Side-chain swaps in a minibinder against a cell wall hydrolase SleB domain

The target is a cell wall hydrolase SleB domain-containing protein from unclassified Caudoviricetes.

Target sequence: MNRHGWLGWVVFWGIITILVSSESEASTITPPPYSDMKGKPLSSIECLAVNAYMEGRSESDMANIMIMATVINRVNDPRHKANTICDVIFYPHAYSWTNDGKSDKIVNIEQYRRLYRLAEKFLLNKKMFISISEGVDHYHKVGHKTNWNYRVLDYVGRFDDHVFYRWKK

Starting binder sequence: MSFEDFNPEEQEEFSALKALFRRLFRRLRSRGGSPDQRREFRRAREDLISYFLSVSEASRARR

All structures and all changes in binding described here are computed predictions, and none has been checked by measurement.

1. F25L+E46T is level with the starting design by the score and is not kept. In binder helix 1, Phe25 rests against target Glu134, whereas the smaller leucine only grazes target Ser131 and Glu134. In helix 2, Thr46 lies against target Met62, as the glutamate did. New contacts from binder Leu48 to target Ile132 and from the binder Met1 backbone to target Asn125 bring no net gain.

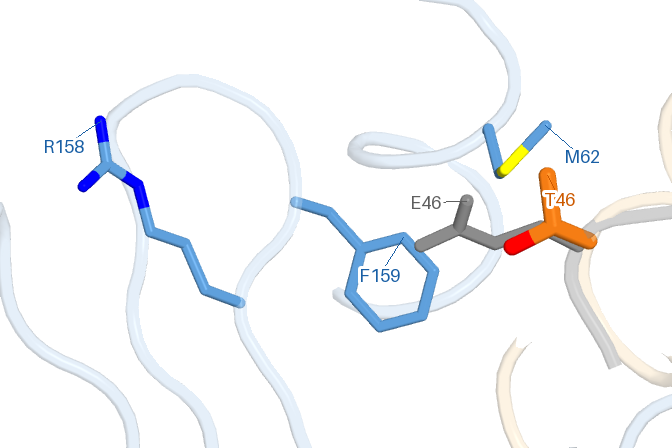
E46T near target Met62, Arg158 and Phe159, with the old side chain in gray, the new one in orange and target residues in blue. Dashes in these pictures mark polar contacts in a single prediction; the text goes by what most predictions agree on, which may be fewer bonds.

2. F21R+S56Y is far inferior by the score to the parent, still the starting design. Binder Phe21 covers target Ile132, and Ser56 sits against target Lys121. The variant has no reliably modelled position on the target. A charge facing nonpolar isoleucine could be responsible, as could a large ring in the space of a serine.

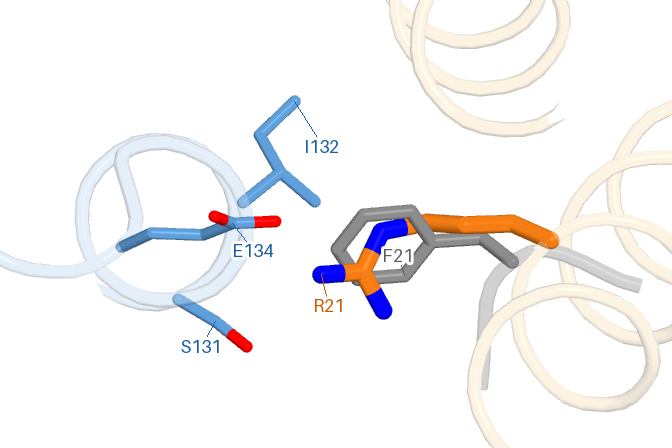
F21R beside target Ser131, Ile132 and Glu134.

3. L48F+R60F also proves far inferior by the score. In the parent's helix 2, Leu48 just reaches target Ile132, and Arg60 lies near the like charges of target Arg117 and Lys121. Removing that repulsion might be expected to help, yet the doubly aromatic variant cannot be placed with confidence. The old contacts do not explain why.

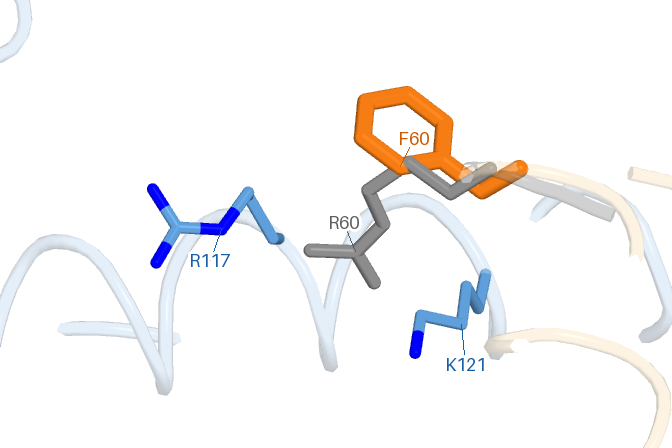
R60F overlaid on the parent's pose, with target Arg117 and Lys121.

4. By the score, S56K+R60D is inferior to the parent. Binder Asp60 reverses the charge facing target Arg117 and Lys121, but makes only glancing contact with the lysine and forms no salt bridge. Binder Lys56 keeps the serine's contact with target Lys121, perhaps just relocating the repulsion. Added packing of binder Phe52 on target Lys121 and binder Leu53 on target Met62 does not compensate.

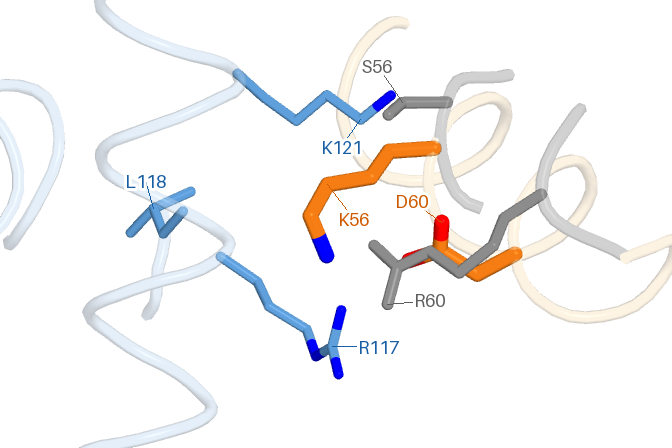
S56K+R60D facing target Arg117, Leu118 and Lys121.

5. R29M+R60F is far inferior by the score, and its binding mode is unresolved. Binder Arg29, in helix 1, has no lasting contact with the target, while Arg60 again leaves the vicinity of target Arg117 and Lys121. Sharing R60F with round 3 makes that swap suspect, but neither round isolates it.

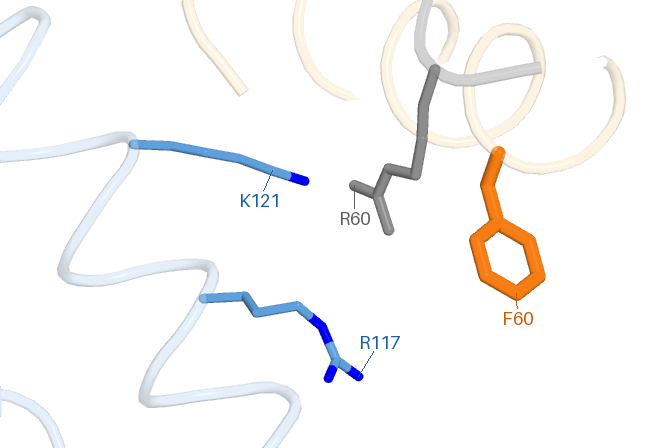
R60F with target Arg117 and Lys121.

6. With F41K+R45I, the design is far inferior by the score. Both positions are in binder helix 2. Phe41 leans on target Glu134, and Arg45 forms a salt bridge to that glutamate, packs against target Ile132 and donates a hydrogen bond to the target Val156 backbone. Isoleucine can make neither polar bond, which plausibly contributes to the lack of a dependable pose.

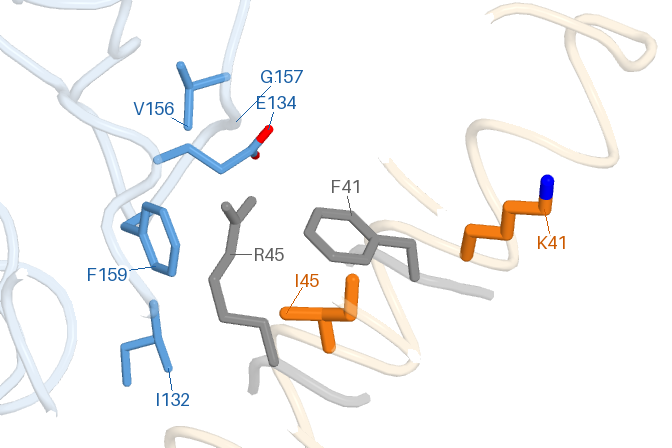
F41K+R45I overlaid on the parent's pose, with target Ile132, Glu134 and Val156.

7. F14M+F52L comes out far inferior by the score. Binder Phe14 in helix 1 and Phe52 in helix 2 both lie on target Met128, and Phe52 also spans target Asn125 and Phe129. The replacements are nonpolar too, but no convincing complex results. This patch may need the breadth of at least one of the rings.

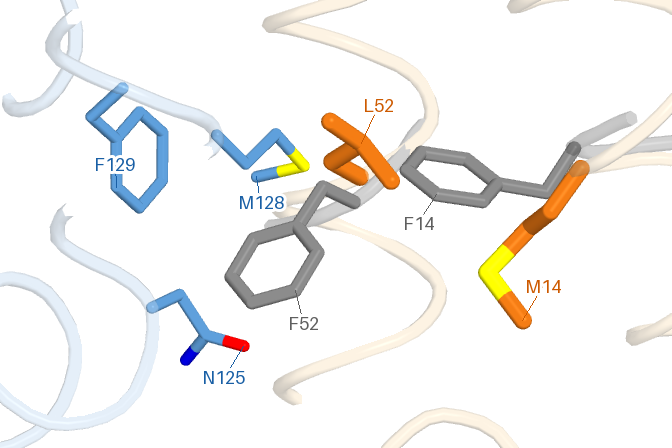
F14M+F52L overlaid on the parent's pose, with target Asn125, Met128 and Phe129.

8. R45P+L53F is likewise far inferior by the score, with no credible placement on the target. Proline gives up the bonds of binder Arg45 to target Glu134 and Val156 and is likely to distort helix 2. Phenylalanine may also be too bulky where binder Leu53 fits against target Asp61 and Ile65.

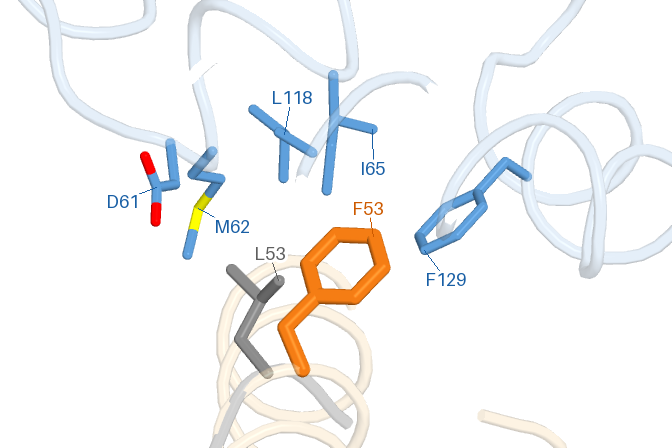
L53F overlaid on the parent's pose, among target Asp61, Met62, Ile65 and Leu118.

9. M1L+R60Y ties with the parent by the score, so the parent stays. At the binder's N-terminus, leucine brushes target Leu124 and Asn125 much as methionine does. Binder Tyr60 removes the like charge near target Arg117 and Lys121 but finds no stable contact. Ring size alone is therefore unlikely to explain rounds 3 and 5, and relieving this repulsion seems to offer little.

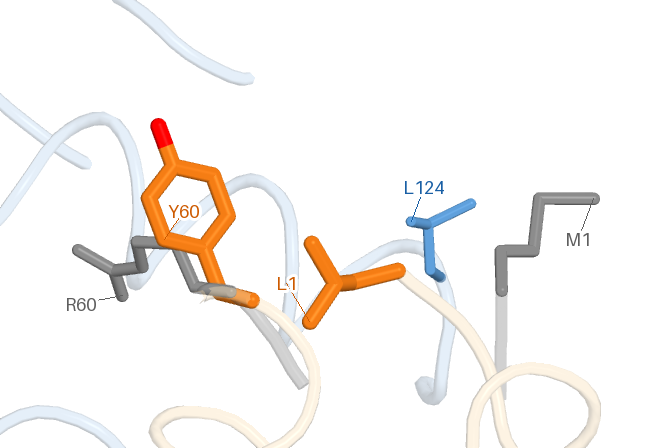
M1L+R60Y, with the old binder overlaid on the new pose and target Leu124 drawn.

10. For R29M+R45K, the result is far inferior by the score, and the pose is uncertain. Lysine retains the charge of binder Arg45 but lacks its reach and branched hydrogen-bonding group, so it may be unable to engage target Glu134 and the Val156 backbone together. R29M removes no steady target contact, but it also features in round 5 and could share the blame.

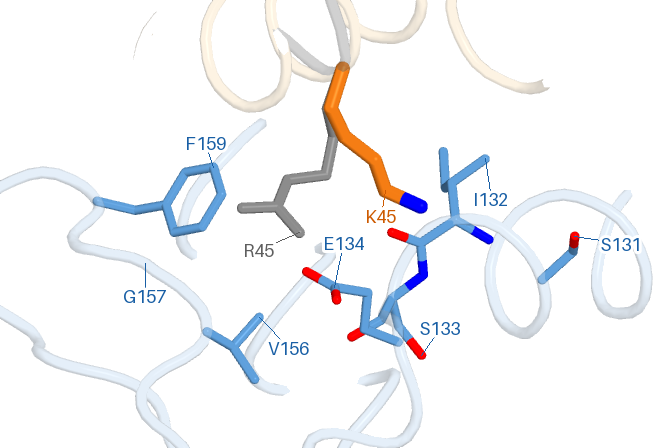
R45K overlaid on the parent's pose, with target Ile132, Glu134 and Val156.

11. R42N+E46T is superior by the score and becomes the parent. Binder Asn42 gives up the arginine's contact with target Tyr155, and Thr46 touches target Met62 only lightly. Further along binder helix 2, Ile49 gains target Phe129, Leu53 trades target Ile65 for Leu118, and Glu57 forms a salt bridge with target Lys121. Binder Arg60 is no longer close to that lysine, while Arg45 loses its bond to the target Val156 backbone. The shorter side chains may let the helix settle differently. E46T brings no gain in round 1, but its partner differs there, so the credit stays with the pair.

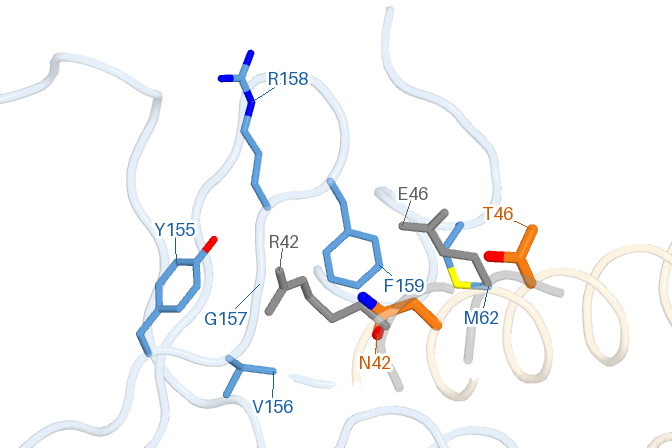
R42N+E46T opposite target Met62, Tyr155, Val156 and Phe159.

12. Against the new parent, R38L+L53W is far inferior by the score. In this parent, binder Arg38 in helix 2 forms a salt bridge with target Glu134, and Leu53 nestles against target Asp61 and Leu118. Leucine cannot keep the bridge, and tryptophan may crowd the second site. Either could account for the absence of a well-defined complex.

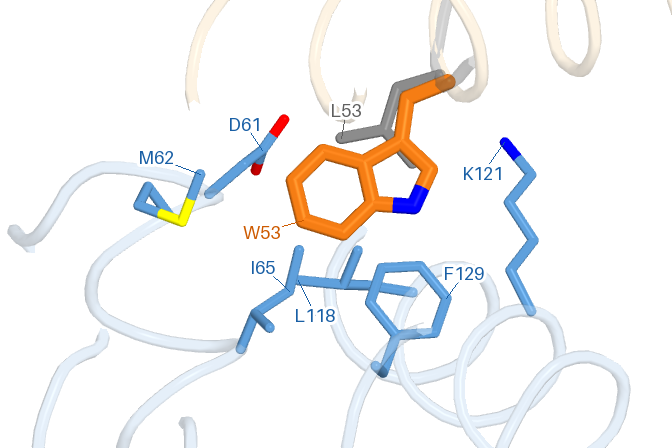
L53W overlaid on the parent's pose, among target Asp61, Ile65, Leu118 and Lys121.

13. R38Q+L53F, too, is far inferior by the score and yields no trustworthy pose. Glutamine at binder position 38 is polar but has no charge to pair with target Glu134. Position 53 again presents a ring to target Asp61 and Leu118. Rounds 8, 12 and 13 all suggest limited room there, although each also removes an arginine that bridges to target Glu134.

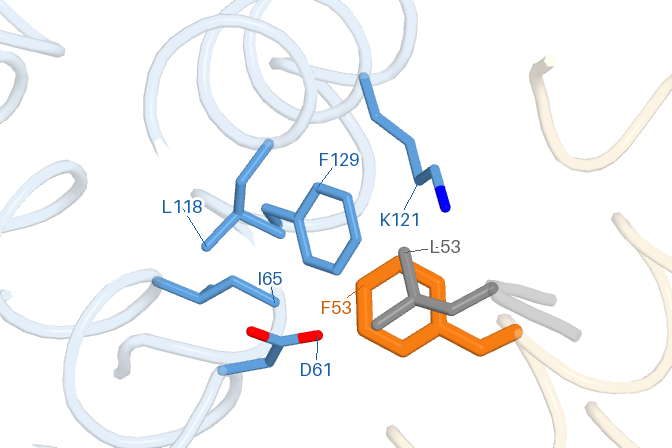
L53F near target Asp61, Ile65, Leu118 and Phe129.

14. L17K+I49V is superior by the score, and both swaps are carried forward. Binder position 17, in helix 1, makes no persistent target contact as either residue. Val49, one methylene smaller than isoleucine, keeps the contacts with target Met62, Phe129 and Ile132. Binder Arg38 now packs against target Val156, and Thr46 sits more firmly on target Met62. Valine may allow a closer fit, though an indirect effect of the lysine cannot be excluded.

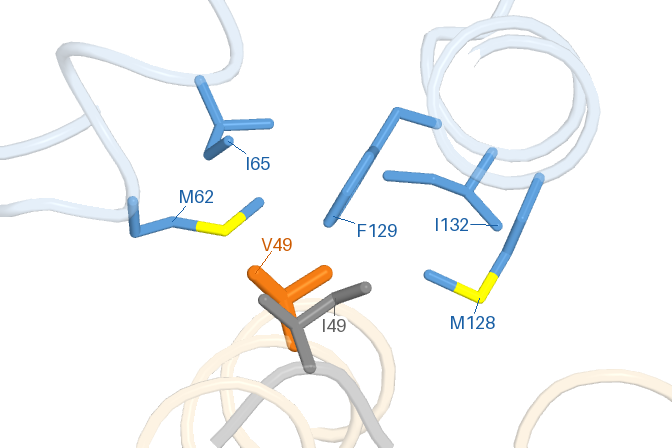
I49V surrounded by target Met62, Ile65, Phe129 and Ile132.

15. By the score, F21H+V49N is far inferior to the updated parent. Binder Phe21 and Val49 both contact target Ile132, and Val49 also meets target Met62 and Phe129. With polar groups at both positions, the binder cannot be reliably positioned. Burying them against this nonpolar surface probably costs hydration that nothing repays.

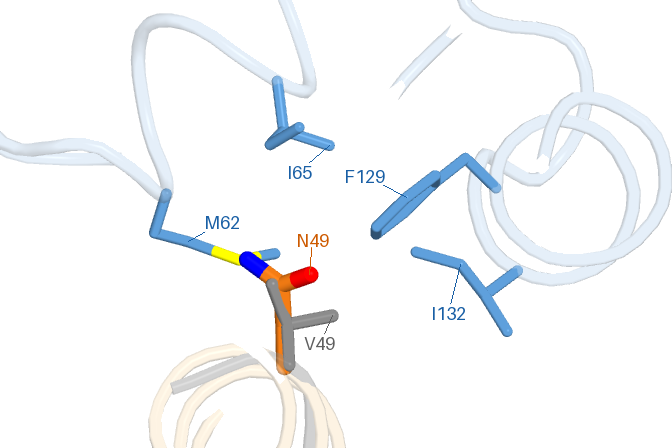
V49N overlaid on the parent's pose, with target Met62, Ile65, Phe129 and Ile132.

16. M1F+F25Y is about even by the score and is not adopted. Binder Met1 only skims target Leu124 and Asn125, whereas Phe1 makes a backbone hydrogen bond to the asparagine. Binder Tyr25 preserves the ring contact with target Glu134, and its hydroxyl adds no evident benefit.

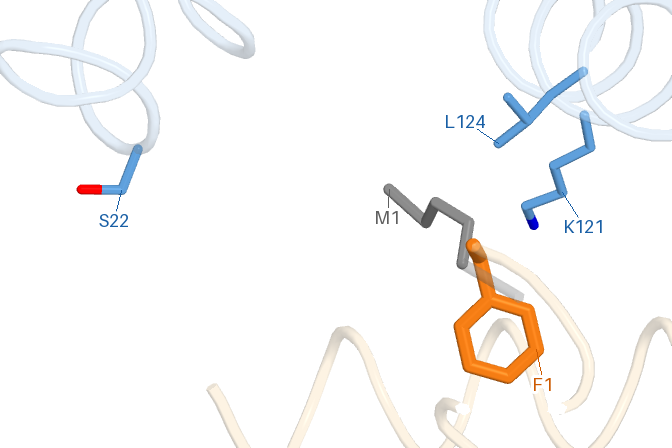
M1F near target Ser22, Lys121 and Leu124.

17. S2R+E9D leaves the design essentially unchanged by the score, and the parent stands. Neither original binder residue holds a target contact. Arg2, in the N-terminal loop, just reaches target Leu124 and Asn125, while Asp9 in helix 1 remains unengaged. The binder Met1 backbone gains a hydrogen bond to target Asn125, again without advantage.

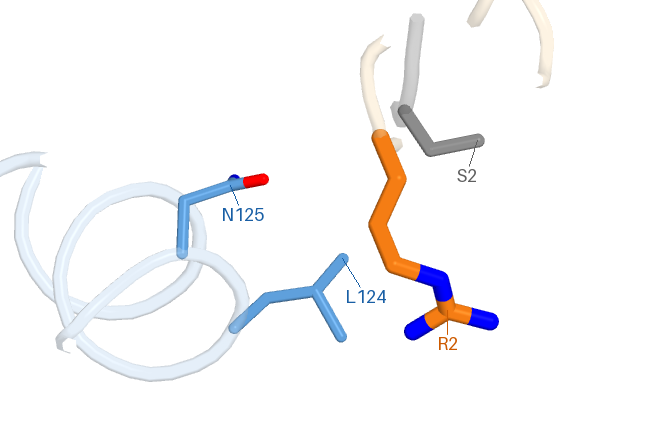
S2R beside target Leu124 and Asn125.

18. S2R+F3V is comparable to the parent by the score and is set aside. Both binder loop positions start without steady target contacts. Arg2 now packs against target Leu124, and Val3 grazes target Asn125 and Met128. Binder Met1 bonds through its backbone to target Asn125 and Phe14 gains contact with target Met128, but Val49 loses target Ile132. These changes may offset one another.

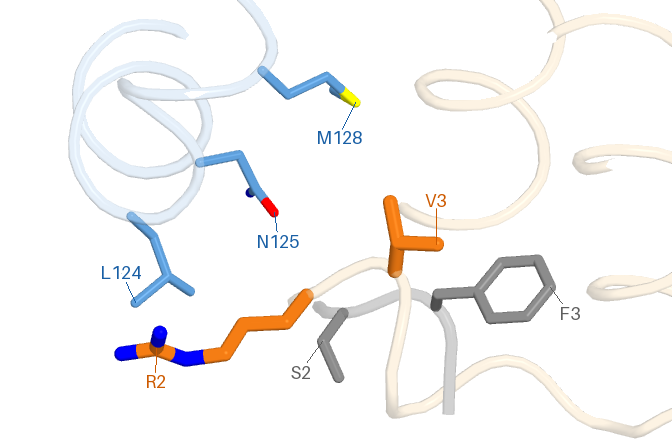
S2R+F3V with target Leu124, Asn125 and Met128.

The best design is that of round 14, carrying L17K+R42N+E46T+I49V. It is far superior to the starting design by the score, and its interface is predicted with confidence.

Final binder sequence: MSFEDFNPEEQEEFSAKKALFRRLFRRLRSRGGSPDQRREFNRARTDLVSYFLSVSEASRARR

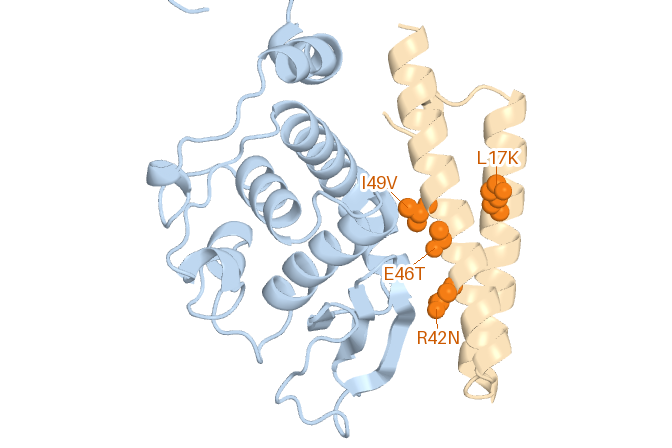
The final complex, with the target in pale blue, the binder in pale orange and side chains that differ from the start as orange spheres.

The predictions favor a binder that covers the target's nonpolar patch with well-fitted side chains, mostly from helix 2. Binder position 49 suits a compact hydrophobic residue against target Met62, Phe129 and Ile132. Phenylalanine is favored at binder position 21, on target Ile132, and at 52, on target Asn125, Met128 and Phe129. Leucine at binder position 53 fits against target Leu118.

Beside this patch, target Glu134 is predicted to take salt bridges from binder Arg38 and Arg45, with Phe25 and Phe41 alongside. In the final model, binder Arg45 also hydrogen-bonds to the target Ile132 backbone, and Arg38 and Asn42 to that of target Val156. Short, neutral residues at binder positions 42 and 46 are favored as a pair. Toward the helix's far end, binder Ser56 lies against target Lys121 and Glu57 pairs with its charge.

The predictions argue against replacing binder Arg38 or Arg45, putting polar groups at 21 or 49, shrinking Phe52, enlarging Leu53, or placing lysine or tyrosine at 56. Each of these cautions is inferred from paired swaps. Changes to the binder's N-terminal loop bring no predicted gain, and neither do the variants that remove Arg60, even though it remains near target Arg117.